# Nanobody replacements against a GIY-YIG nuclease family protein

The starting design is a nanobody (VHH) that sits against a GIY-YIG nuclease family protein from Cyclobacteriaceae, mainly through CDR2 and CDR3. All structures and binding effects here are computed, not measured.

Target: MKTFLYILHSQQLNRFYTGITTLEVEERLENHLAKKYSPLNYTQKANDWEVFFHLVCEDYSQARKIENHIKRMKSYKYIQNLKLYPDISIKLLKKYQSF

Starting design: EVQLVESGGGLVQAGGFLRLSCELRGSTFSRYDMAWFRQAPGKEREFVAGMYVIPLYAEFVKGRFTISRDNAKSTVYLQMSSLKPEDTAIYFCARIRKGAAAGSSEYVDYWGRGTQVTVSS

Numbering runs sequentially along each chain, not by an antibody scheme.

In CDR2, Tyr52, Val53, Ile54 and Leu56 cover a patch that includes target His9, Phe52, Gln80, Lys83 and Leu84. In CDR3, Gly99 makes a backbone hydrogen bond with target His54, and the backbones of Ala100 and Ala102 bond to target Lys83. Salt bridges join binder Asp33 to target Lys83 and binder Lys98 to target Glu50.

## Ser105Thr

The Ser105Thr variant's predicted binding parallels the starting design. Neither side chain at this CDR3 position keeps in touch with the target, so the added methyl has little to act on. The starting design stays.

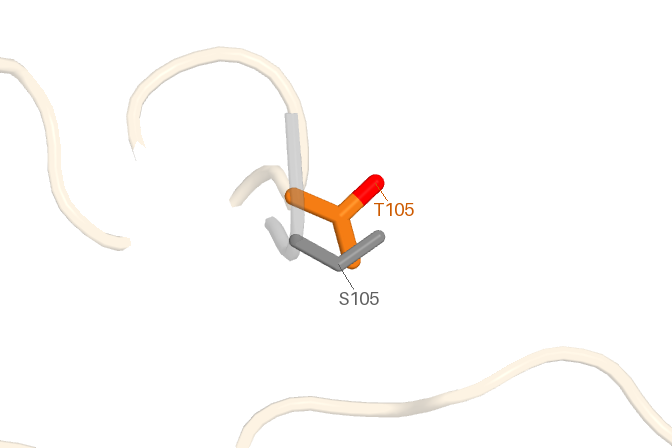
Ser105Thr, old side chain gray and new orange, with no target residue (blue in these close-ups) near enough to draw. These views use one predicted model apiece and draw its polar contacts as dashes; only those that persist from model to model count as bonds in the text.

## Tyr52Ser + Gly99Ala

With Tyr52Ser + Gly99Ala, predicted affinity falls, and the binder has no reliable placement. Serine removes the ring that lay against target Phe52 and Lys83, while alanine may crowd the backbone bond to target His54. Either could be responsible, and neither is kept.

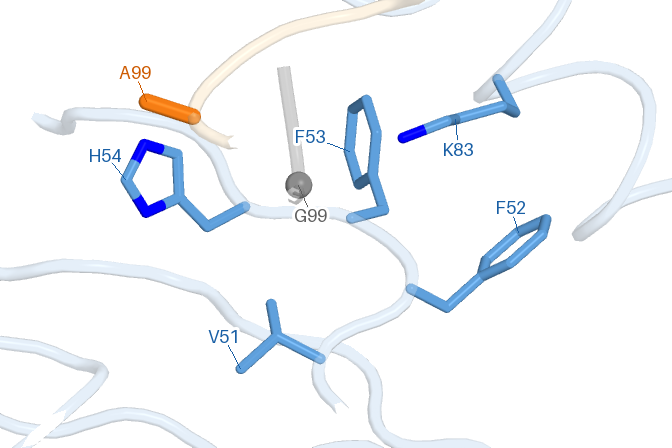
Gly99Ala with target Val51, Phe52, Phe53, His54 and Lys83.

## Leu56Val + Tyr57Phe

Summary for Leu56Val + Tyr57Phe: a predicted setback. The pose becomes uncertain. Leu56 reached target Phe52, Gln80, Lys83 and Leu84, whereas Tyr57 only grazed Leu84. The shorter valine is the likelier cause, though this pair cannot establish that.

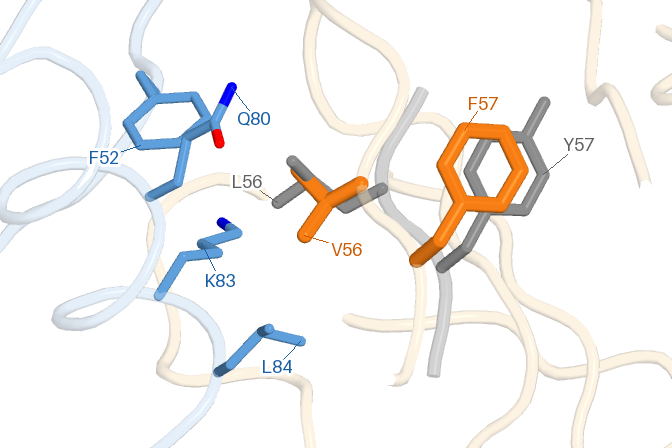
Leu56Val + Tyr57Phe with target Phe52, Gln80, Lys83 and Leu84.

## Lys98Arg

The Lys98Arg variant's computed binding matches the starting design. Arginine preserves the positive charge and the salt bridge to target Glu50, and binder Val53 picks up target Phe52. Lysine stays.

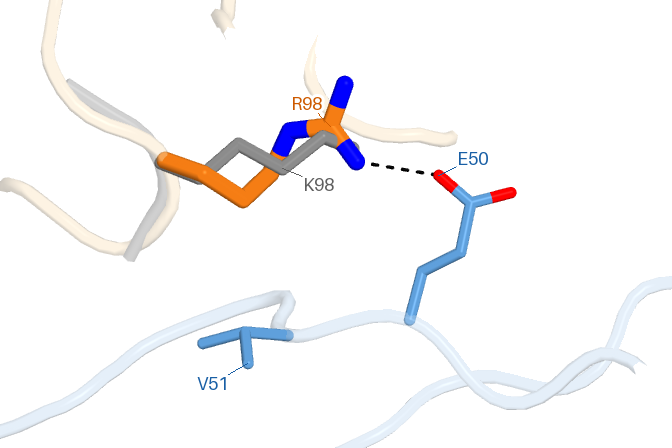
Lys98Arg with target Glu50 and Val51.

## Ala101Val + Ala102Leu

Putting Ala101Val + Ala102Leu into CDR3 raises predicted affinity. Ala101 only brushed target Phe53, Lys83 and Pro86, and valine rests against all three. Leu102 keeps alanine's backbone bond and contact with target Lys83. Greater nonpolar burial plausibly helps, though neither replacement is isolated.

Elsewhere, binder Arg31 gains a salt bridge to target Glu50, and Tyr52 leaves target Lys83 to hydrogen-bond with Glu50. Binder Val53 loses its contacts with target His9 and Gln11. This becomes the best design so far.

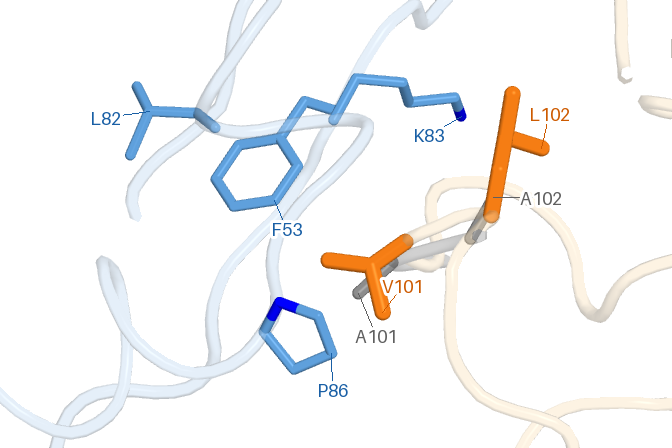
Ala101Val + Ala102Leu with target Phe53, Leu82, Lys83 and Pro86.

## Ala100Asp

Summary for Ala100Asp: a large predicted setback. No dependable pose remains. Ala100 held target Lys83 through its backbone, and a carboxylate may be hard to accommodate there without losing its surrounding water. A nearby lysine does not guarantee a useful salt bridge.

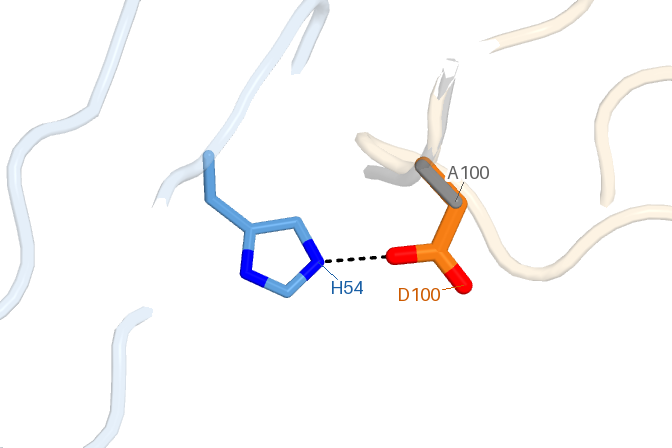
Ala100Asp with target His54.

## Tyr52His

The Tyr52His variant's predicted binding outperforms the best design so far. This CDR2 histidine still lies against target Glu50 but lacks tyrosine's hydrogen bond. Binder Ile54 also loses target Phe52, and Lys98 draws back from target Glu26. The contacts do not explain the gain, although a smaller ring may fit more easily. His52 is carried forward.

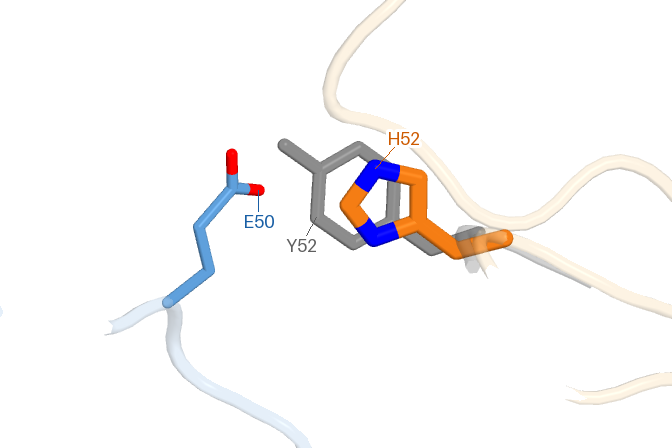
Tyr52His with target Glu50.

## Leu56Lys + Gly103Asn

With Leu56Lys + Gly103Asn, predicted affinity drops sharply, and the binder's position is unresolved. Lysine brings positive charge where leucine touched target Gln80, Lys83 and Leu84, so repulsion is plausible. Asparagine might also disturb Gly103's backbone bond to target Leu84.

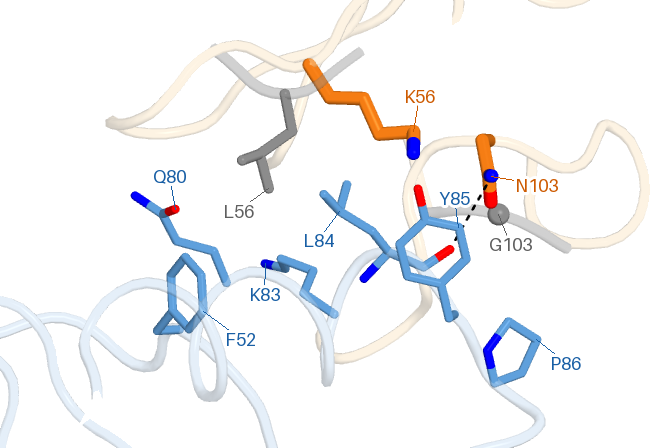
Leu56Lys + Gly103Asn with target Phe52, Gln80, Lys83, Leu84, Tyr85 and Pro86.

## Arg31Asn + Gly103Ile

Summary for Arg31Asn + Gly103Ile: a neutral change in predicted binding. In CDR1, asparagine reduces the salt bridge with target Glu50 to a glancing contact. Ile103 retains the backbone bond and leans on target Leu84 and Tyr85, while Leu102 also reaches Leu84. Gain and loss may cancel, or both may be small. Neither replacement is kept.

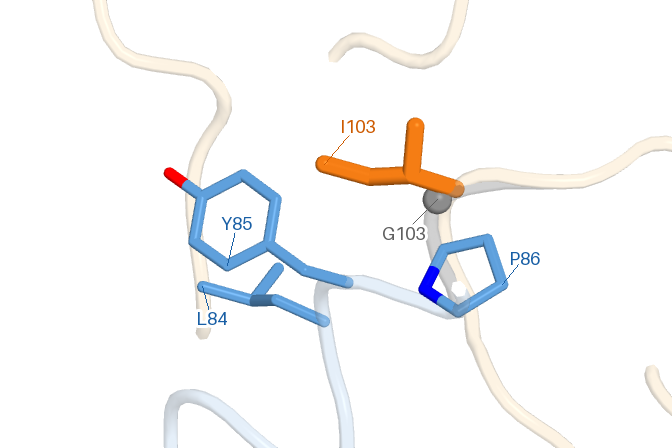
Gly103Ile with target Leu84, Tyr85 and Pro86.

## Arg31Lys + Leu102Arg

The Arg31Lys + Leu102Arg variant's predicted binding falls far below the best design so far. It has no trustworthy pose. Lysine conserves the charge that paired with target Glu50, so suspicion falls on Arg102, which puts a positive charge where leucine met target Lys83.

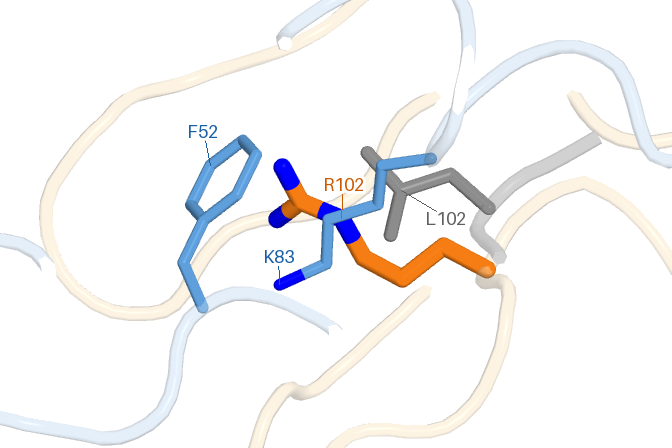
Leu102Arg with target Phe52 and Lys83.

## Val101Glu

When Val101Glu goes into the binder, predicted affinity falls steeply. Glutamate still contacts target Phe53, Lys83 and Pro86 and even adds a hydrogen bond to target Ser89. That bond probably cannot repay the cost of placing a charge in a largely nonpolar niche.

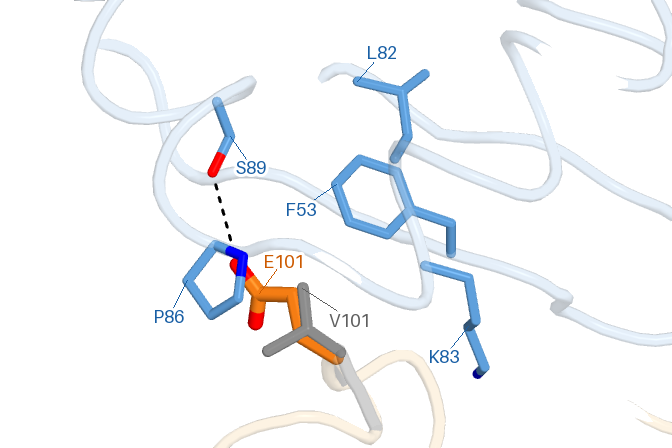
Val101Glu with target Phe53, Leu82, Lys83, Pro86 and Ser89.

## Tyr57Phe

Summary for Tyr57Phe: no real change in computed binding. Both rings merely skim target Leu84, so the hydroxyl appears dispensable. This points further toward Leu56Val in the earlier pair, although the background now differs. Tyrosine stays.

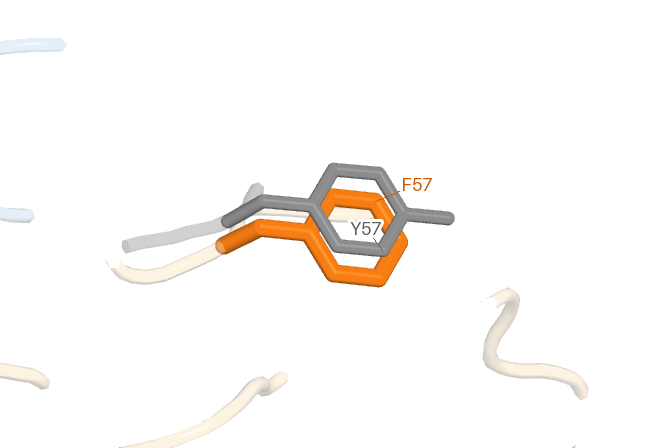
Tyr57Phe, with no target residue near enough to draw.

## Gly99Phe + Val101Ile

The Gly99Phe + Val101Ile variant's predicted binding underperforms the best design so far. Phe99 touches target Glu26, Val51 and His54 but gives up glycine's backbone bond. Ile101 adds target Leu84 to valine's contacts, and binder Ile54 regains target Phe52, yet Gly103 loses its backbone bond to Leu84. The extra bulk may lift CDR3 out of its hydrogen-bonded position.

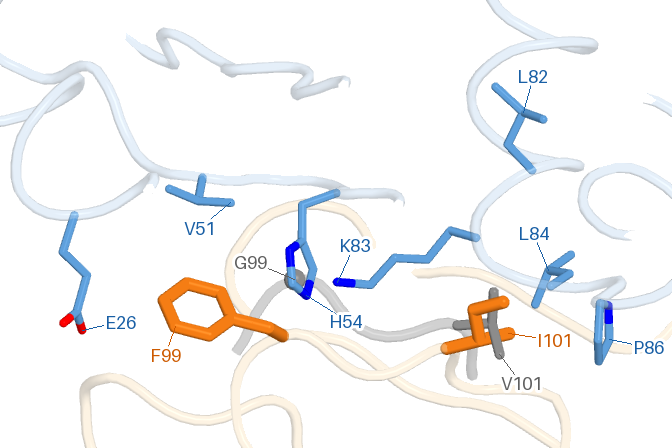
Gly99Phe + Val101Ile with target Glu26, Val51, His54, Leu82, Lys83, Leu84 and Pro86.

## Gly103Ser

With Gly103Ser, predicted affinity holds. Serine hydrogen-bonds to the backbone of target Leu84 in place of glycine's backbone-to-backbone link, apparently an even trade. Glycine is not essential here, but it stays.

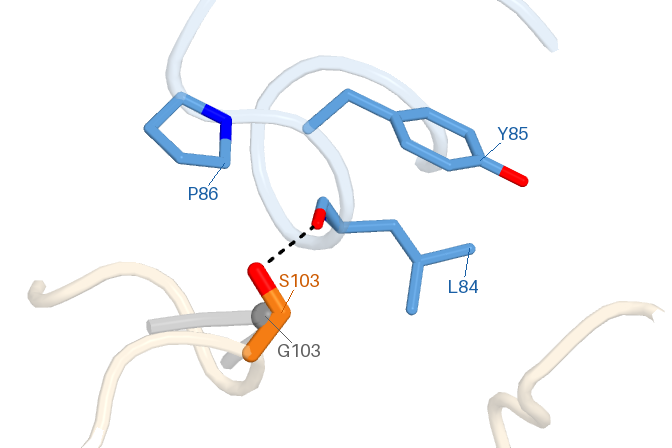
Gly103Ser with target Leu84, Tyr85 and Pro86.

## Arg31Tyr

Summary for Arg31Tyr: a neutral change by prediction. Tyrosine gives up the salt bridge to target Glu50 and instead touches and hydrogen-bonds with target Glu26. Binder Lys98 takes over the bridge and contacts target Val51, suggesting that Glu50 accepts either partner. Arg31 remains.

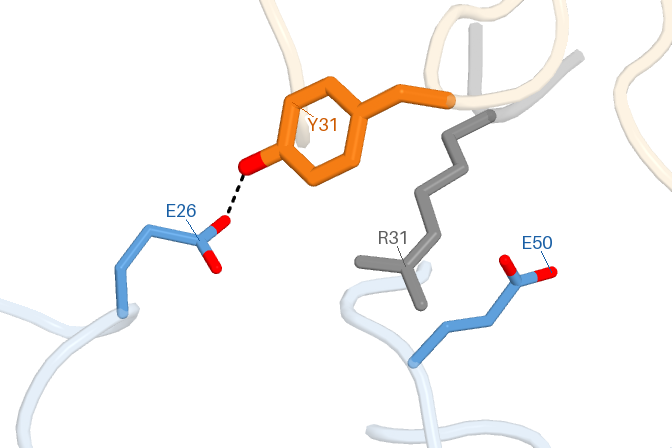
Arg31Tyr with target Glu26 and Glu50.

## Leu102Val + Gly103Asp

The Leu102Val + Gly103Asp variant's predicted binding trails the best design so far by a wide margin. Its placement is uncertain. The original residues bonded to the backbone of target Lys83 and Leu84. Valine's branching close to the main chain, or aspartate's charge beside Leu84, could upset that pairing.

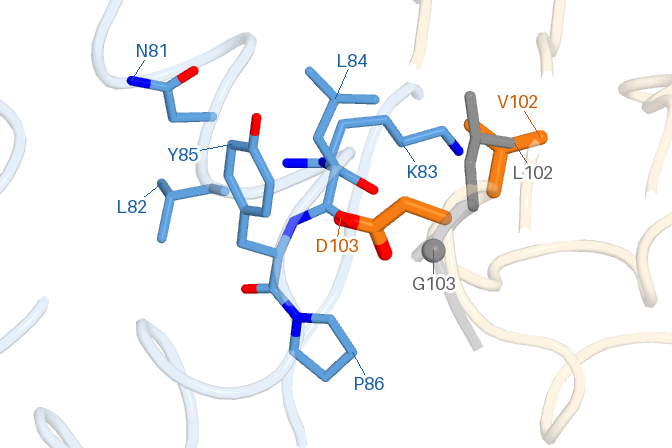
Leu102Val + Gly103Asp, laid onto the earlier design's pose, with target Asn81, Leu82, Lys83, Leu84, Tyr85 and Pro86.

## Ile96Val + Lys98Arg

Putting Ile96Val + Lys98Arg into CDR3 raises predicted affinity. In this background Lys98 only grazed target Glu26 and His54. Arg98 lies against target Glu26 and Val51 and bridges to Glu50, while binder Arg31 loses its bridge. Position 96 has no lasting target contact before or after.

Arginine's reach may help, but Lys98Arg alone was neutral in the starting design, so the intervening replacements or an indirect effect of Val96 may matter. The pair becomes the best design so far.

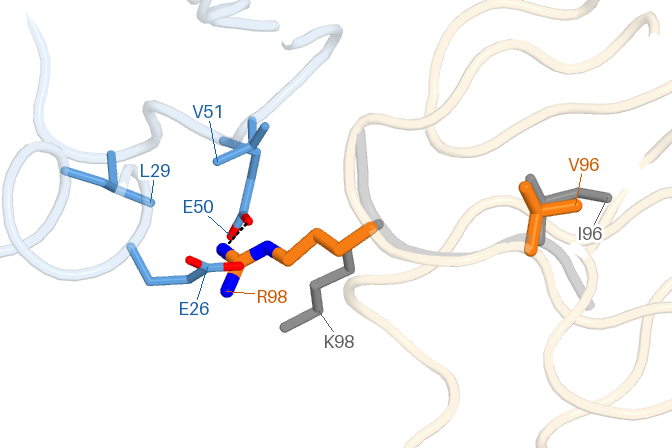
Ile96Val + Lys98Arg with target Glu26, Leu29, Glu50 and Val51.

## Leu102Ala + Gly103Pro

Summary for Leu102Ala + Gly103Pro: a large predicted setback. The model finds no convincing pose. Alanine bonded to target Lys83 in the starting design, which makes proline the stronger suspect. It restricts the loop and lacks the amide hydrogen that glycine may need to bond with target Leu84.

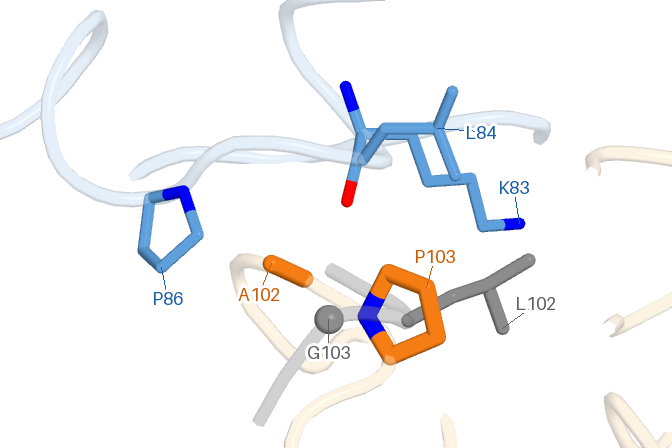
Leu102Ala + Gly103Pro with target Lys83, Leu84 and Pro86.

## Leu102Ala + Gly103Glu

The Leu102Ala + Gly103Glu variant's predicted binding falls well short of the best design so far. Again the pose is unreliable. Alanine trims the side chain beside target Lys83, and glutamate brings charge next to target Leu84. Because this design and the previous one share Leu102Ala, losing leucine may contribute to both.

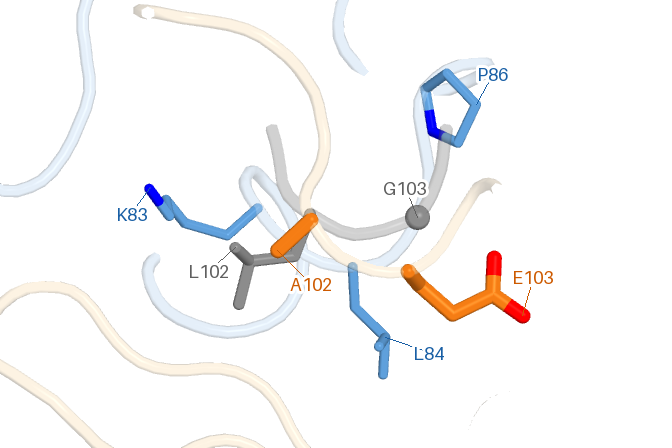
Leu102Ala + Gly103Glu with target Lys83, Leu84 and Pro86.

## The best design and what the target favors

The best design overall carries Tyr52His + Ile96Val + Lys98Arg + Ala101Val + Ala102Leu. Its predicted binding is far better than the starting design's, and its interface is modelled with confidence.

Final design: EVQLVESGGGLVQAGGFLRLSCELRGSTFSRYDMAWFRQAPGKEREFVAGMHVIPLYAEFVKGRFTISRDNAKSTVYLQMSSLKPEDTAIYFCARVRRGAVLGSSEYVDYWGRGTQVTVSS

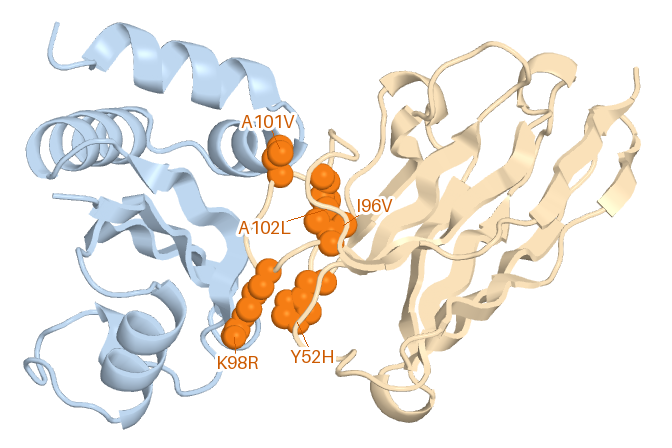
The final complex, target pale blue and binder pale orange, with side chains that differ from the start as orange spheres.

The predictions favor a CDR3 held by backbone hydrogen bonds: Gly99 to target His54, Ala100 and Leu102 to target Lys83, and Gly103 to target Leu84. Small residues suit positions 99 and 100. The nonpolar pair Val101 and Leu102 suits the surface from target Lys83 to Pro86. Position 103 accepts serine, and isoleucine alongside Arg31Asn, without predicted gain.

Around this loop, the favored design keeps binder Phe47 and Leu56 against target Leu84, Val53 and Ile54 against target His9, and Asp33 paired with target Lys83. Target Glu50 is best met by histidine at binder position 52 and a positive partner, here Arg98, which arrived with Val96. Binder positions 31, 57 and 105 tolerate the single replacements tried.

The clearest thing to avoid is an acidic side chain at binder position 100 or 101. Paired replacements also warn, less certainly, against positive charge at 56 or 102, smaller side chains there, serine at 52, anything larger than glycine at 99, and asparagine, acids or proline at 103. Additional contacts are not favored when they appear to bury a charge or cost backbone bonds.